User: The target is an ArsR family DNA-binding transcriptional regulator from Streptosporangiales, possibly just one domain of it.

Target sequence: MVTGRTFEALAHERRRQVLRILRTHDQLSAGEIAAHLSISRPTLSGHLNVLKDADLIVGERDGTTIWYRLNTSVMEDVLYLVFDLMSKEHTAVTRVEPLPCDRGASVPEAV

Starting nanobody, numbered sequentially along the chain: QVQLQESGGGLVQAGGSLRLSCAASGNSISDLPIGWYRQAPGKEREFVAAIFTRGATFYADSVKGRFTISRDNAKNTVYLQMNSLKPEDTAVYYCASIVTDYWGQGTQVTVSS

Structure prediction before any mutation:
Amino acid sequence: MVTGRTFEALAHERRRQVLRILRTHDQLSAGEIAAHLSISRPTLSGHLNVLKDADLIVGERDGTTIWYRLNTSVMEDVLYLVFDLMSKEHTAVTRVEPLPCDRGASVPEAV
Amino acid sequence: QVQLQESGGGLVQAGGSLRLSCAASGNSISDLPIGWYRQAPGKEREFVAAIFTRGATFYADSVKGRFTISRDNAKNTVYLQMNSLKPEDTAVYYCASIVTDYWGQGTQVTVSS
């Protein structure tokens, strides 16, 4: 689920760079990510925690190493939100029936 | 790692139809949102259509009503049905996993007037 925390996590250039690298690799350790970005392990650790808390990445422990990969479900949800927001069929100017205005973005209810 | 392969391109007369295929290997196509993009000579690559894992579809304005994107999970393939083709649709067509930046090699579509 995409939340305001998701967008806060995406707002930082370094965190977007982490996500970009993970788009092209199956998984990477923190050391490998730090090497790709040329940043210190302590600086990266803060960014990884923000990304994990926003569910944008998943860490899996294998022995003494944590391997990080994209959470492709959440990434797809972000992409869907942007596509839906950019859709010309979703214009408020021609609305003739009240929408569920308290829900914000189109959050589908199964009901 | 997923690998994508396009097929179905070719030469067609204006008003004709083609169906492009994007076959995946390595991972199931059902787990990836797939997009079609195209690039005409001397132009920037542009978005054509997308299909999300839950079935939602989106189209560029220039192709809406003429092109249909669909998915066949049993064949691990995404299709782009292109109808009412115009010379302006001439391009190399690419499929891609939008979220994970995996791209096919491209297939040429040429629409003659």
């Amino acid at each position: 689920m995409v939340t305001g925390r998701t967008f806060e996590a995406l707002a930082h250039e370094r965190r977007r760079q982490v996500l970009r690298i993970l788009r092209t690799h199956d998984q990477l350790s923190a050391g490998e990510i730090a090497a790709h970005l040329s940043i210190s392990r302590p600086t990266l650790s803060g960014h990884l925690n923000v990304l994990k808390d926003a569910d944008l990445i998943v860490g899996e422990r294998d022995g003494t190493t944590i391997w990080y990969r994209l959470n492709t479900s959440v990434m797809e949800d972000v992409l869907y939100l942007v596509f839906d927001l950019m859709s010309k069929e979703h214009t408020a100017v021609t609305r003739v029936e009240p929408l569920p205005c308290d829900r914000g973005a189109s959050v589908p209810e199964a009901v | 790692q997923v690998q994508l392969q396009e097929s179905g391109g070719g030469l067609v007369q204006a008003g004709g139809s083609l169906r492009l295929s994007c076959a995946a290997s390595g991972n199931s196509i059902s787990d990836l949102p797939i997009g079609w993009y195209r690039q005409a000579p001397g132009k920037e690559r542009e978005f054509v259509a997308a299909i999300f894992t839950r079935g939602a579809t989106f189209y560029a304005d220039s192709v809406k009503g003429r092109f249909t994107i669909s998915r066949d999970n049993a064949k691990n393939t995404v299709y782009l049905q292109m109808n009412s083709l115009k010379p302006e649709d001439t391009a190399v067509y690419y499929c891609a996993s939008i979220v994970t930046d995996y791209w096919g090699q491209g297939t040429q579509v040429t629409v003659s007037s």

Advisor: All the structures and binding outcomes here come from computational prediction, not from measurement.

User: What does Thr100Tyr, in the nanobody's CDR3, do?

Advisor: This variant is predicted to bind worse than the starting design, which remains the baseline. Thr100 only grazes the target's Arg23 and Thr72, so there is little contact to lose. With tyrosine there is no reliable pose, and the cause of the drop is unclear.

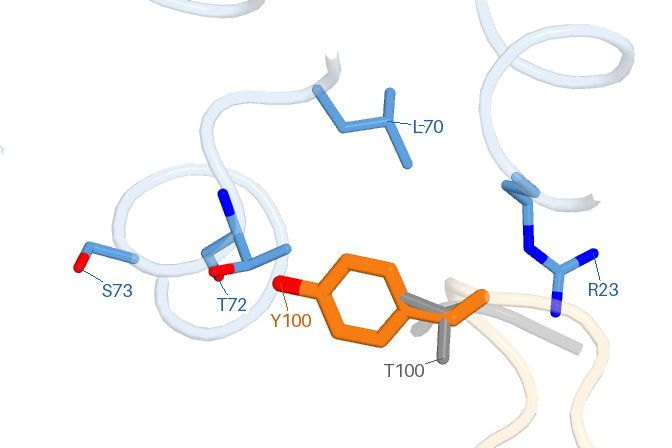
Thr100Tyr is overlaid on the baseline pose near Arg23, Leu70 and Thr72, with the old side chain gray, the new one orange and target residues blue. The close-ups each come from a single predicted structure, whose polar contacts are dashed; the description keeps to bonds found in a majority of the models.

User: How about Thr53Ala in CDR2, together with Val99Pro and Thr100Gly in CDR3?

Advisor: The combination scores below the baseline. Thr53 hydrogen-bonds to the target's Glu76, while Val99 rests against Thr72, Met75 and Glu76 and makes a backbone hydrogen bond to Arg23. Alanine lacks a hydroxyl, proline constrains the backbone and glycine loosens it. Any of these could matter, but no dependable pose emerges and their effects cannot be separated.

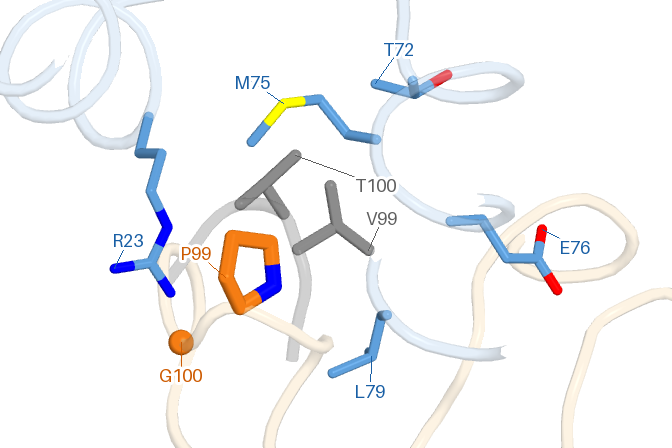
Val99Pro and Thr100Gly are overlaid on the baseline pose beside the target's Arg23, Thr72, Met75, Glu76 and Leu79.

User: What happens with Phe58Thr in CDR2?

Advisor: The modelled interaction gets weaker. Phe58 lies against Tyr80, Phe83 and Asp84 on a target helix. The variant's placement is uncertain, but a small, polar threonine probably cannot cover that largely aromatic surface as a phenyl ring does.

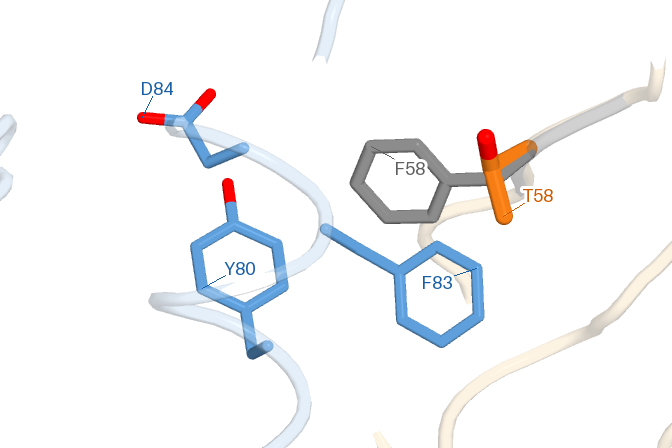
Phe58Thr is superimposed on the baseline pose next to the target's Tyr80, Phe83 and Asp84.

User: And Phe52Tyr and Phe58Trp in CDR2, with Tyr102Ile in CDR3?

Advisor: That variant is a poorer predicted binder. The nanobody's Phe52 nestles among the target's Glu76, Leu79, Tyr80 and Phe83, with Phe58 sharing the same aromatic patch, whereas Tyr102 only brushes Arg23 and Asp26. Enlarging both rings might disturb the fit, though without a trustworthy pose no single change can be blamed.

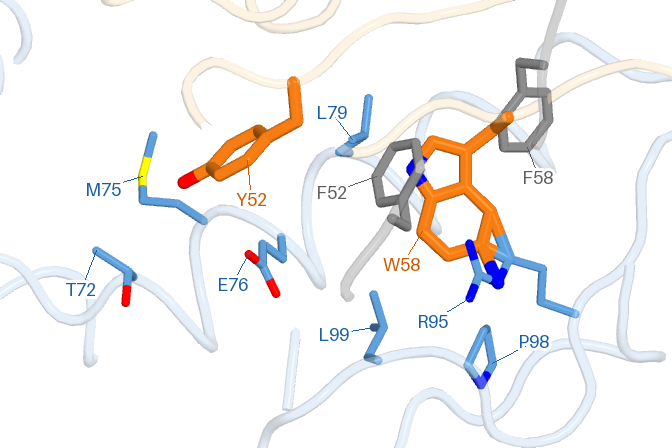
Phe58Trp and Phe52Tyr appear with target residues including Thr72, Met75, Glu76 and Leu79.

User: What about Pro33Phe in CDR1, combined with Phe52Tyr and Asp101Tyr?

Advisor: It is inferior to the baseline by the score, and its pose is unresolved. Pro33 touches the target's Glu76, and Asp101, in CDR3, forms a salt bridge with Arg23. Tyrosine cannot keep that charge pairing, and the other changes add bulk near Glu76. These are plausible causes, but none is isolated.

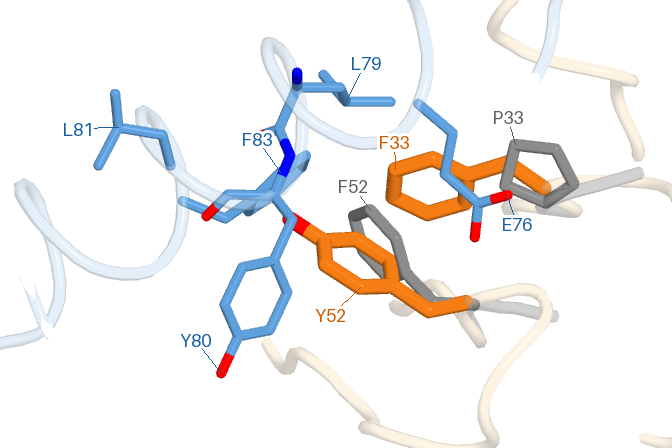
Phe52Tyr and Pro33Phe are laid onto the baseline pose by the target's Glu76, Leu79, Tyr80 and Phe83.

User: What does Thr53Ala do alone?

Advisor: It is predicted to bind worse. Thr53 holds the target's Glu76 through both backbone and side-chain hydrogen bonds. The variant has no clear pose to inspect, but alanine removes the hydroxyl, which suggests that this partner for the carboxylate matters.

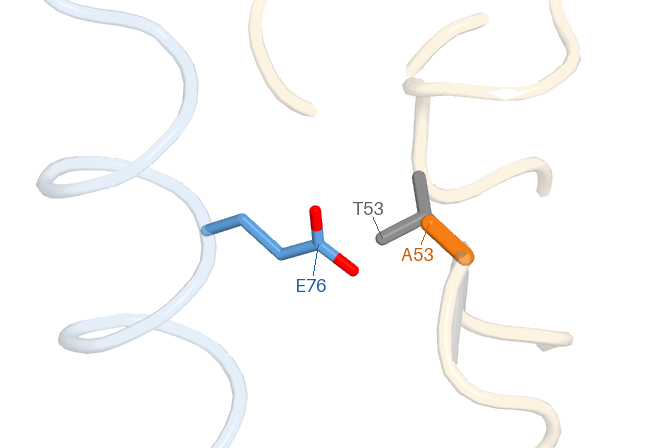
Thr53Ala is overlaid on the baseline pose beside the target's Glu76.

User: How does Pro33Val fare?

Advisor: It scores above the starting design and becomes the baseline. Valine sits against the target's Glu76 just as proline does, but the pose shifts, and the nanobody's Lys64 gains a salt bridge with the target's Glu89. Releasing proline's backbone constraint may let CDR1 settle differently, since the local contact alone does not explain the gain.

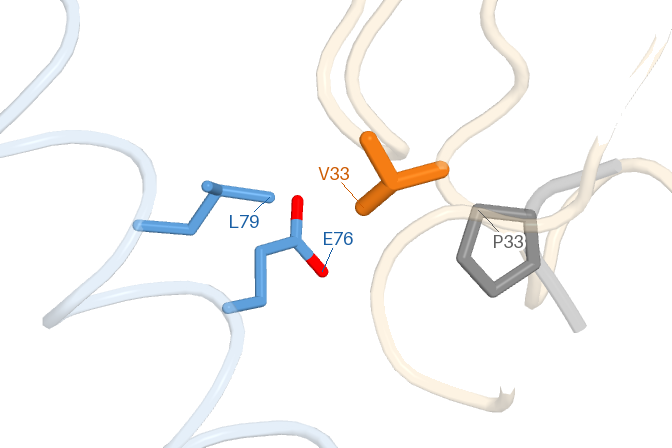
Pro33Val is shown with the target's Glu76 and Leu79.

User: With Val33 in place, what does Thr53Leu do?

Advisor: The modelled interaction gets much weaker. Like alanine, leucine has no hydroxyl to offer the target's Glu76, and it also brings a larger nonpolar group toward that charge. No credible pose is found, but both replacements point to the value of threonine's side-chain hydrogen bond.

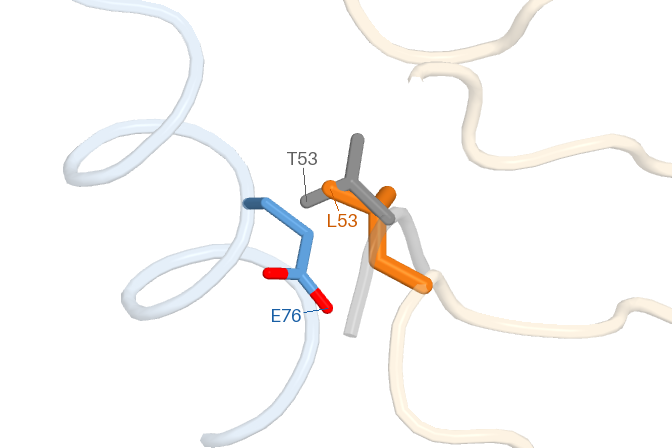
Thr53Leu is shown beside the target's Glu76.

User: What about Thr57Asp in CDR2, plus Ile98Arg and Val99Tyr in CDR3?

Advisor: This variant scores far below the baseline. Thr57 has no lasting target contact, but Ile98 leans on Leu79, Val99 meets Thr72 and Glu76, and both make backbone hydrogen bonds to Arg23. Arginine could bring unwelcome charge near Leu79 and Arg23, and tyrosine could crowd the helix. With the pose undetermined, responsibility remains open.

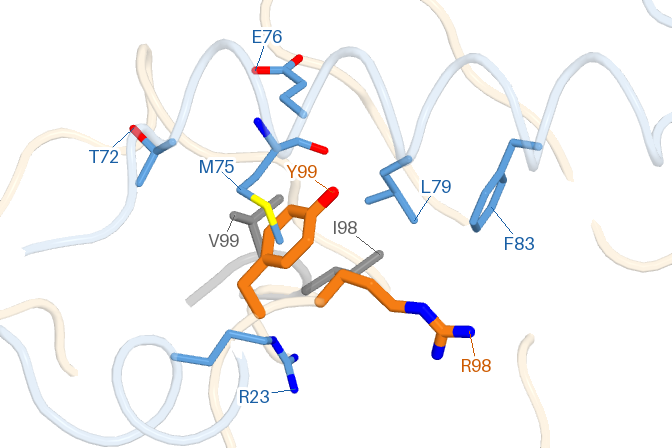
Val99Tyr and Ile98Arg are superimposed on the baseline pose near the target's Arg23, Thr72, Glu76 and Leu79.

User: Does Ala50Asn, in CDR2, make a difference?

Advisor: It scores about level with the baseline and is not kept. Alanine hardly reaches the target's Phe83, whereas the longer asparagine rests against it. Meanwhile, the salt bridge from the nanobody's Lys64 to Glu89 disappears. The gain and loss may cancel, or both may be minor.

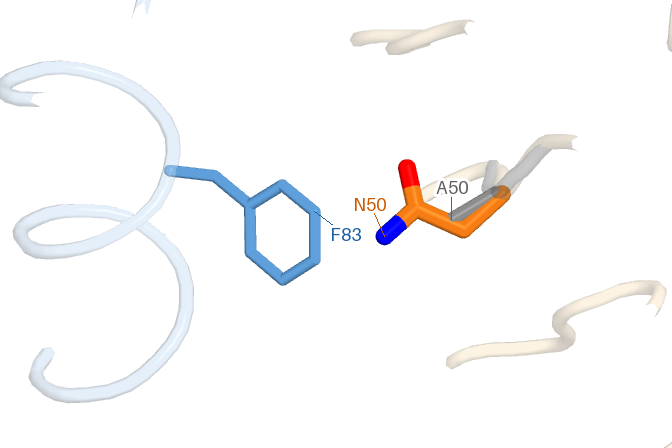
Ala50Asn is shown by the target's Phe83, with the baseline nanobody laid onto the variant's pose.

User: What does Phe52Tyr do by itself?

Advisor: It is a far poorer predicted binder. The only addition is a hydroxyl on the ring that fits among the target's Glu76, Leu79, Tyr80 and Phe83. The variant cannot be placed with confidence, but a reasonable inference is that this snug, largely nonpolar site has no room or partner for that group.

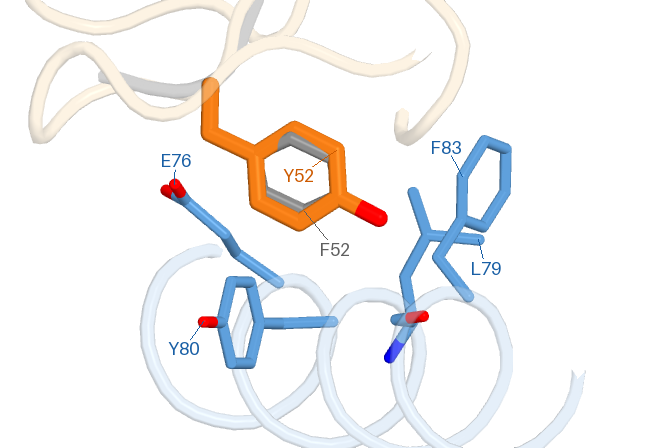
Phe52Tyr is overlaid on the baseline pose among the target's Glu76, Leu79, Tyr80 and Phe83.

User: And Thr57Lys?

Advisor: Predicted binding is essentially unchanged, so the baseline stays. Neither threonine nor lysine makes a persistent target contact here, which probably explains the tolerance. The pose moves and the nanobody's Lys64 loses its salt bridge to Glu89, suggesting that this pairing is dispensable.

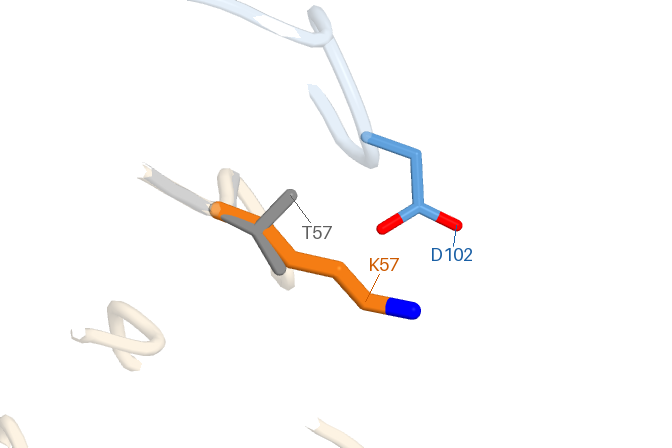
Thr57Lys is shown with the target's Asp102, with the baseline nanobody laid onto the variant's pose.

User: How does Thr100Arg compare?

Advisor: It scores about the same as the baseline and is not carried forward. Where threonine skims the target's Arg23 and Thr72, arginine, in a shifted pose, hydrogen-bonds to the backbone of Leu22, forms a salt bridge with Asp26 and lies along Thr72. The cost of ordering a long, charged side chain and stripping away its water may offset those contacts.

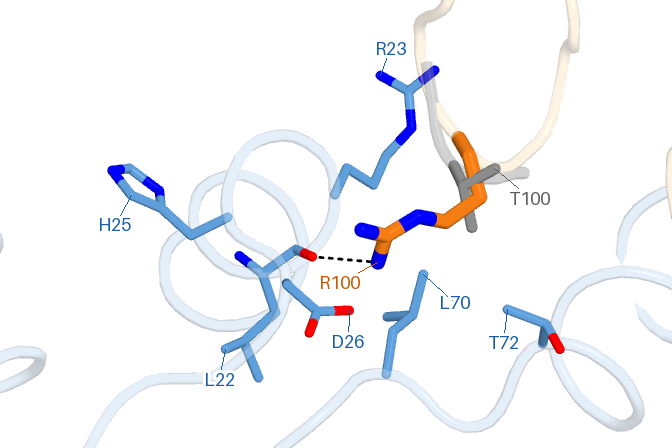
Thr100Arg appears with the target's Leu22, Arg23, Asp26 and Thr72.

User: What is the effect of Val99Trp?

Advisor: The variant is predicted to bind much worse. Val99 tucks against the target's Thr72 and Glu76 while its backbone bonds to Arg23. Tryptophan yields no settled pose, but its large ring system may be too bulky to preserve that arrangement.

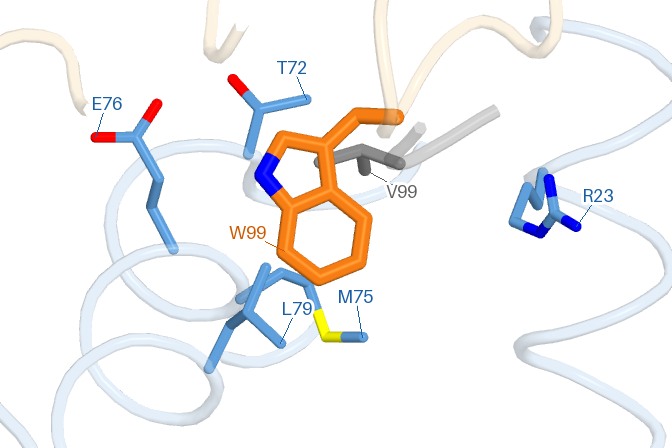
Val99Trp is shown near the target's Arg23, Thr72, Met75, Glu76 and Leu79.

User: And Phe52Trp?

Advisor: It is far inferior by the score. Tryptophan is still aromatic, yet no convincing pose replaces phenylalanine's fit against the target's Glu76, Leu79, Tyr80 and Phe83. Taken with tyrosine, this suggests that the site rejects rings that are larger and more polar than phenylalanine's.

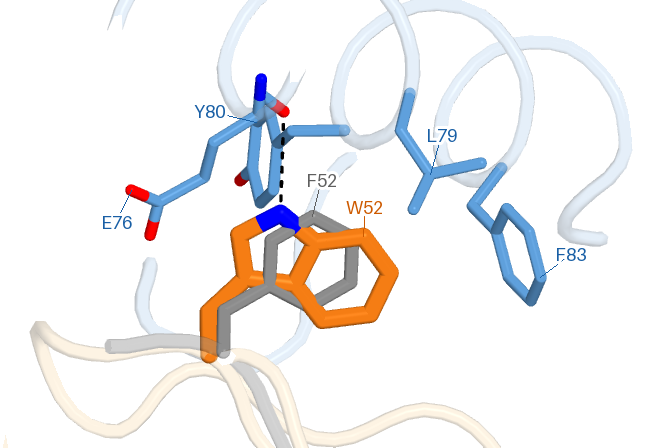
Phe52Trp is shown among the target's Glu76, Leu79, Tyr80 and Phe83.

User: What happens with Phe58Asn?

Advisor: The modelled interaction weakens. In the current baseline, Phe58 contacts the target's Tyr80 and Phe83, while asparagine keeps only Phe83. The pose also shifts, and the nanobody's Asp61 loses its salt bridge to Lys88. As with threonine, a small polar group seems a poor substitute for a ring spanning this patch.

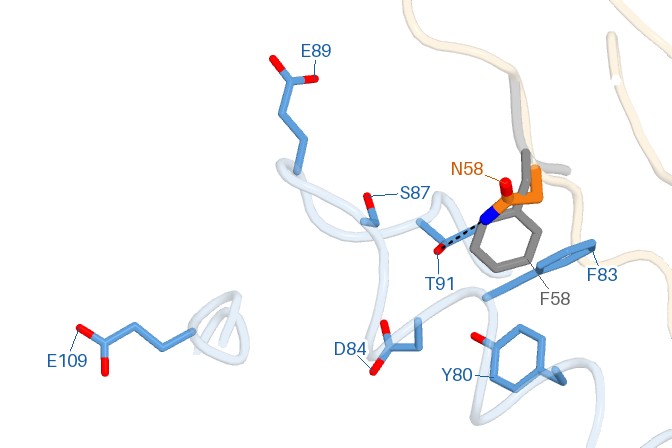
Phe58Asn appears with target residues including Tyr80, Phe83, Asp84 and Ser87.

User: What about Ile98Met?

Advisor: This variant is a better predicted binder and takes over as the baseline. Methionine retains the backbone hydrogen bond to the target's Arg23 and the contact with Leu79, and its longer, flexible chain also reaches Phe83. As the pose adjusts, the nanobody's Asp101 gains a backbone-to-backbone hydrogen bond with Arg23 and touches Thr24. Fuller nonpolar packing and a better-seated CDR3 may both contribute.

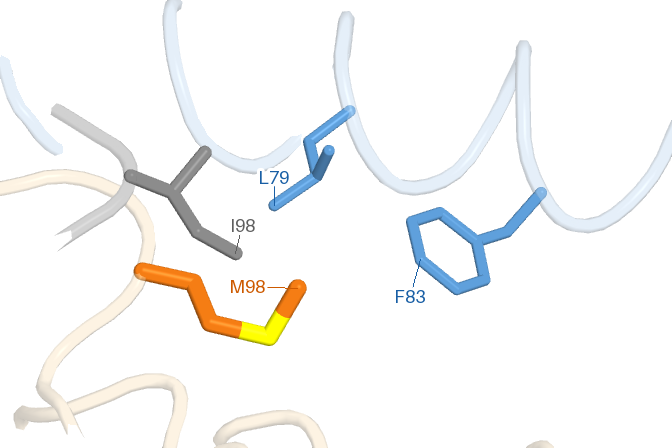
Ile98Met is shown against the target's Leu79 and Phe83.

User: How do Arg54Phe in CDR2, Val99Ile and Thr100Tyr fare together?

Advisor: They score above the baseline, and all are kept. Arg54 scarcely meets the target's Glu76, whereas phenylalanine rests on Glu76 and Tyr80. Ile99 preserves valine's contacts with Arg23, Thr72, Met75 and Glu76 and adds Leu79. Tyr100 settles against Arg23, Leu70 and Thr72, and the pose shifts.

Broader packing is a likely reason, but no single change can take the credit. Thr100Tyr alone scores below the starting design, so here it either benefits from its new surroundings or is outweighed by the other changes.

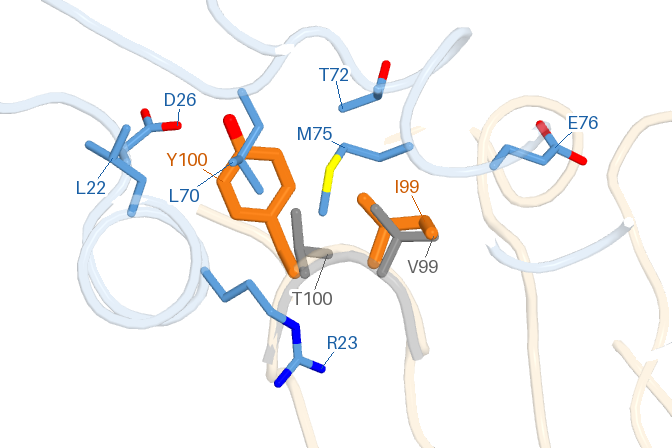
Val99Ile and Thr100Tyr appear with the target's Arg23, Leu70, Thr72, Met75 and Glu76.

User: Which design is best overall?

Advisor: The one carrying Pro33Val, Arg54Phe, Ile98Met, Val99Ile and Thr100Tyr. It is predicted to bind far better than the starting nanobody, although its modelled interface is only moderately confident.

Its sequence: QVQLQESGGGLVQAGGSLRLSCAASGNSISDLVIGWYRQAPGKEREFVAAIFTFGATFYADSVKGRFTISRDNAKNTVYLQMNSLKPEDTAVYYCASMIYDYWGQGTQVTVSS

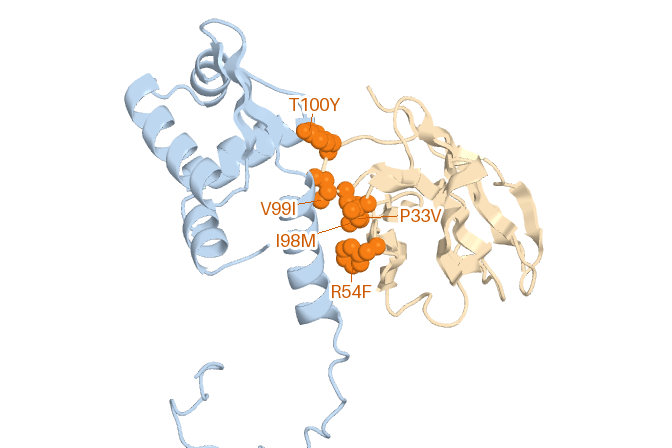
The whole final complex shows the target in pale blue and the nanobody in pale orange, with side chains that differ from the start as orange spheres.

User: What does this target want from a binder?

Advisor: The predictions favor nonpolar coverage of the target's helical surface from Thr72 to Asp84, especially Leu79, Tyr80 and Phe83, with polar anchors at Glu76 and Arg23.

On the nanobody, that means phenylalanine at 52 and 58, supported by Ala56 and the framework's Phe47, and threonine at 53 to hydrogen-bond with Glu76. Valine is preferred to proline at 33. In CDR3, the predictions favor flexible, nonpolar methionine at 98 and a branched aliphatic side chain at 99, with both backbones bonded to Arg23. Asp101 supplies the salt bridge to that arginine, though it is never changed alone. Phe54, Ile99 and Tyr100 extend the packing but are supported only as a set.

The predictions argue against tyrosine or tryptophan at 52, small polar residues at 58, losing the hydroxyl at 53, and tryptophan at 99. Asn50, Lys57 and Arg100 are tolerated without evident benefit, and the outlying salt bridges to the target's Lys88 and Glu89 are absent from the best design.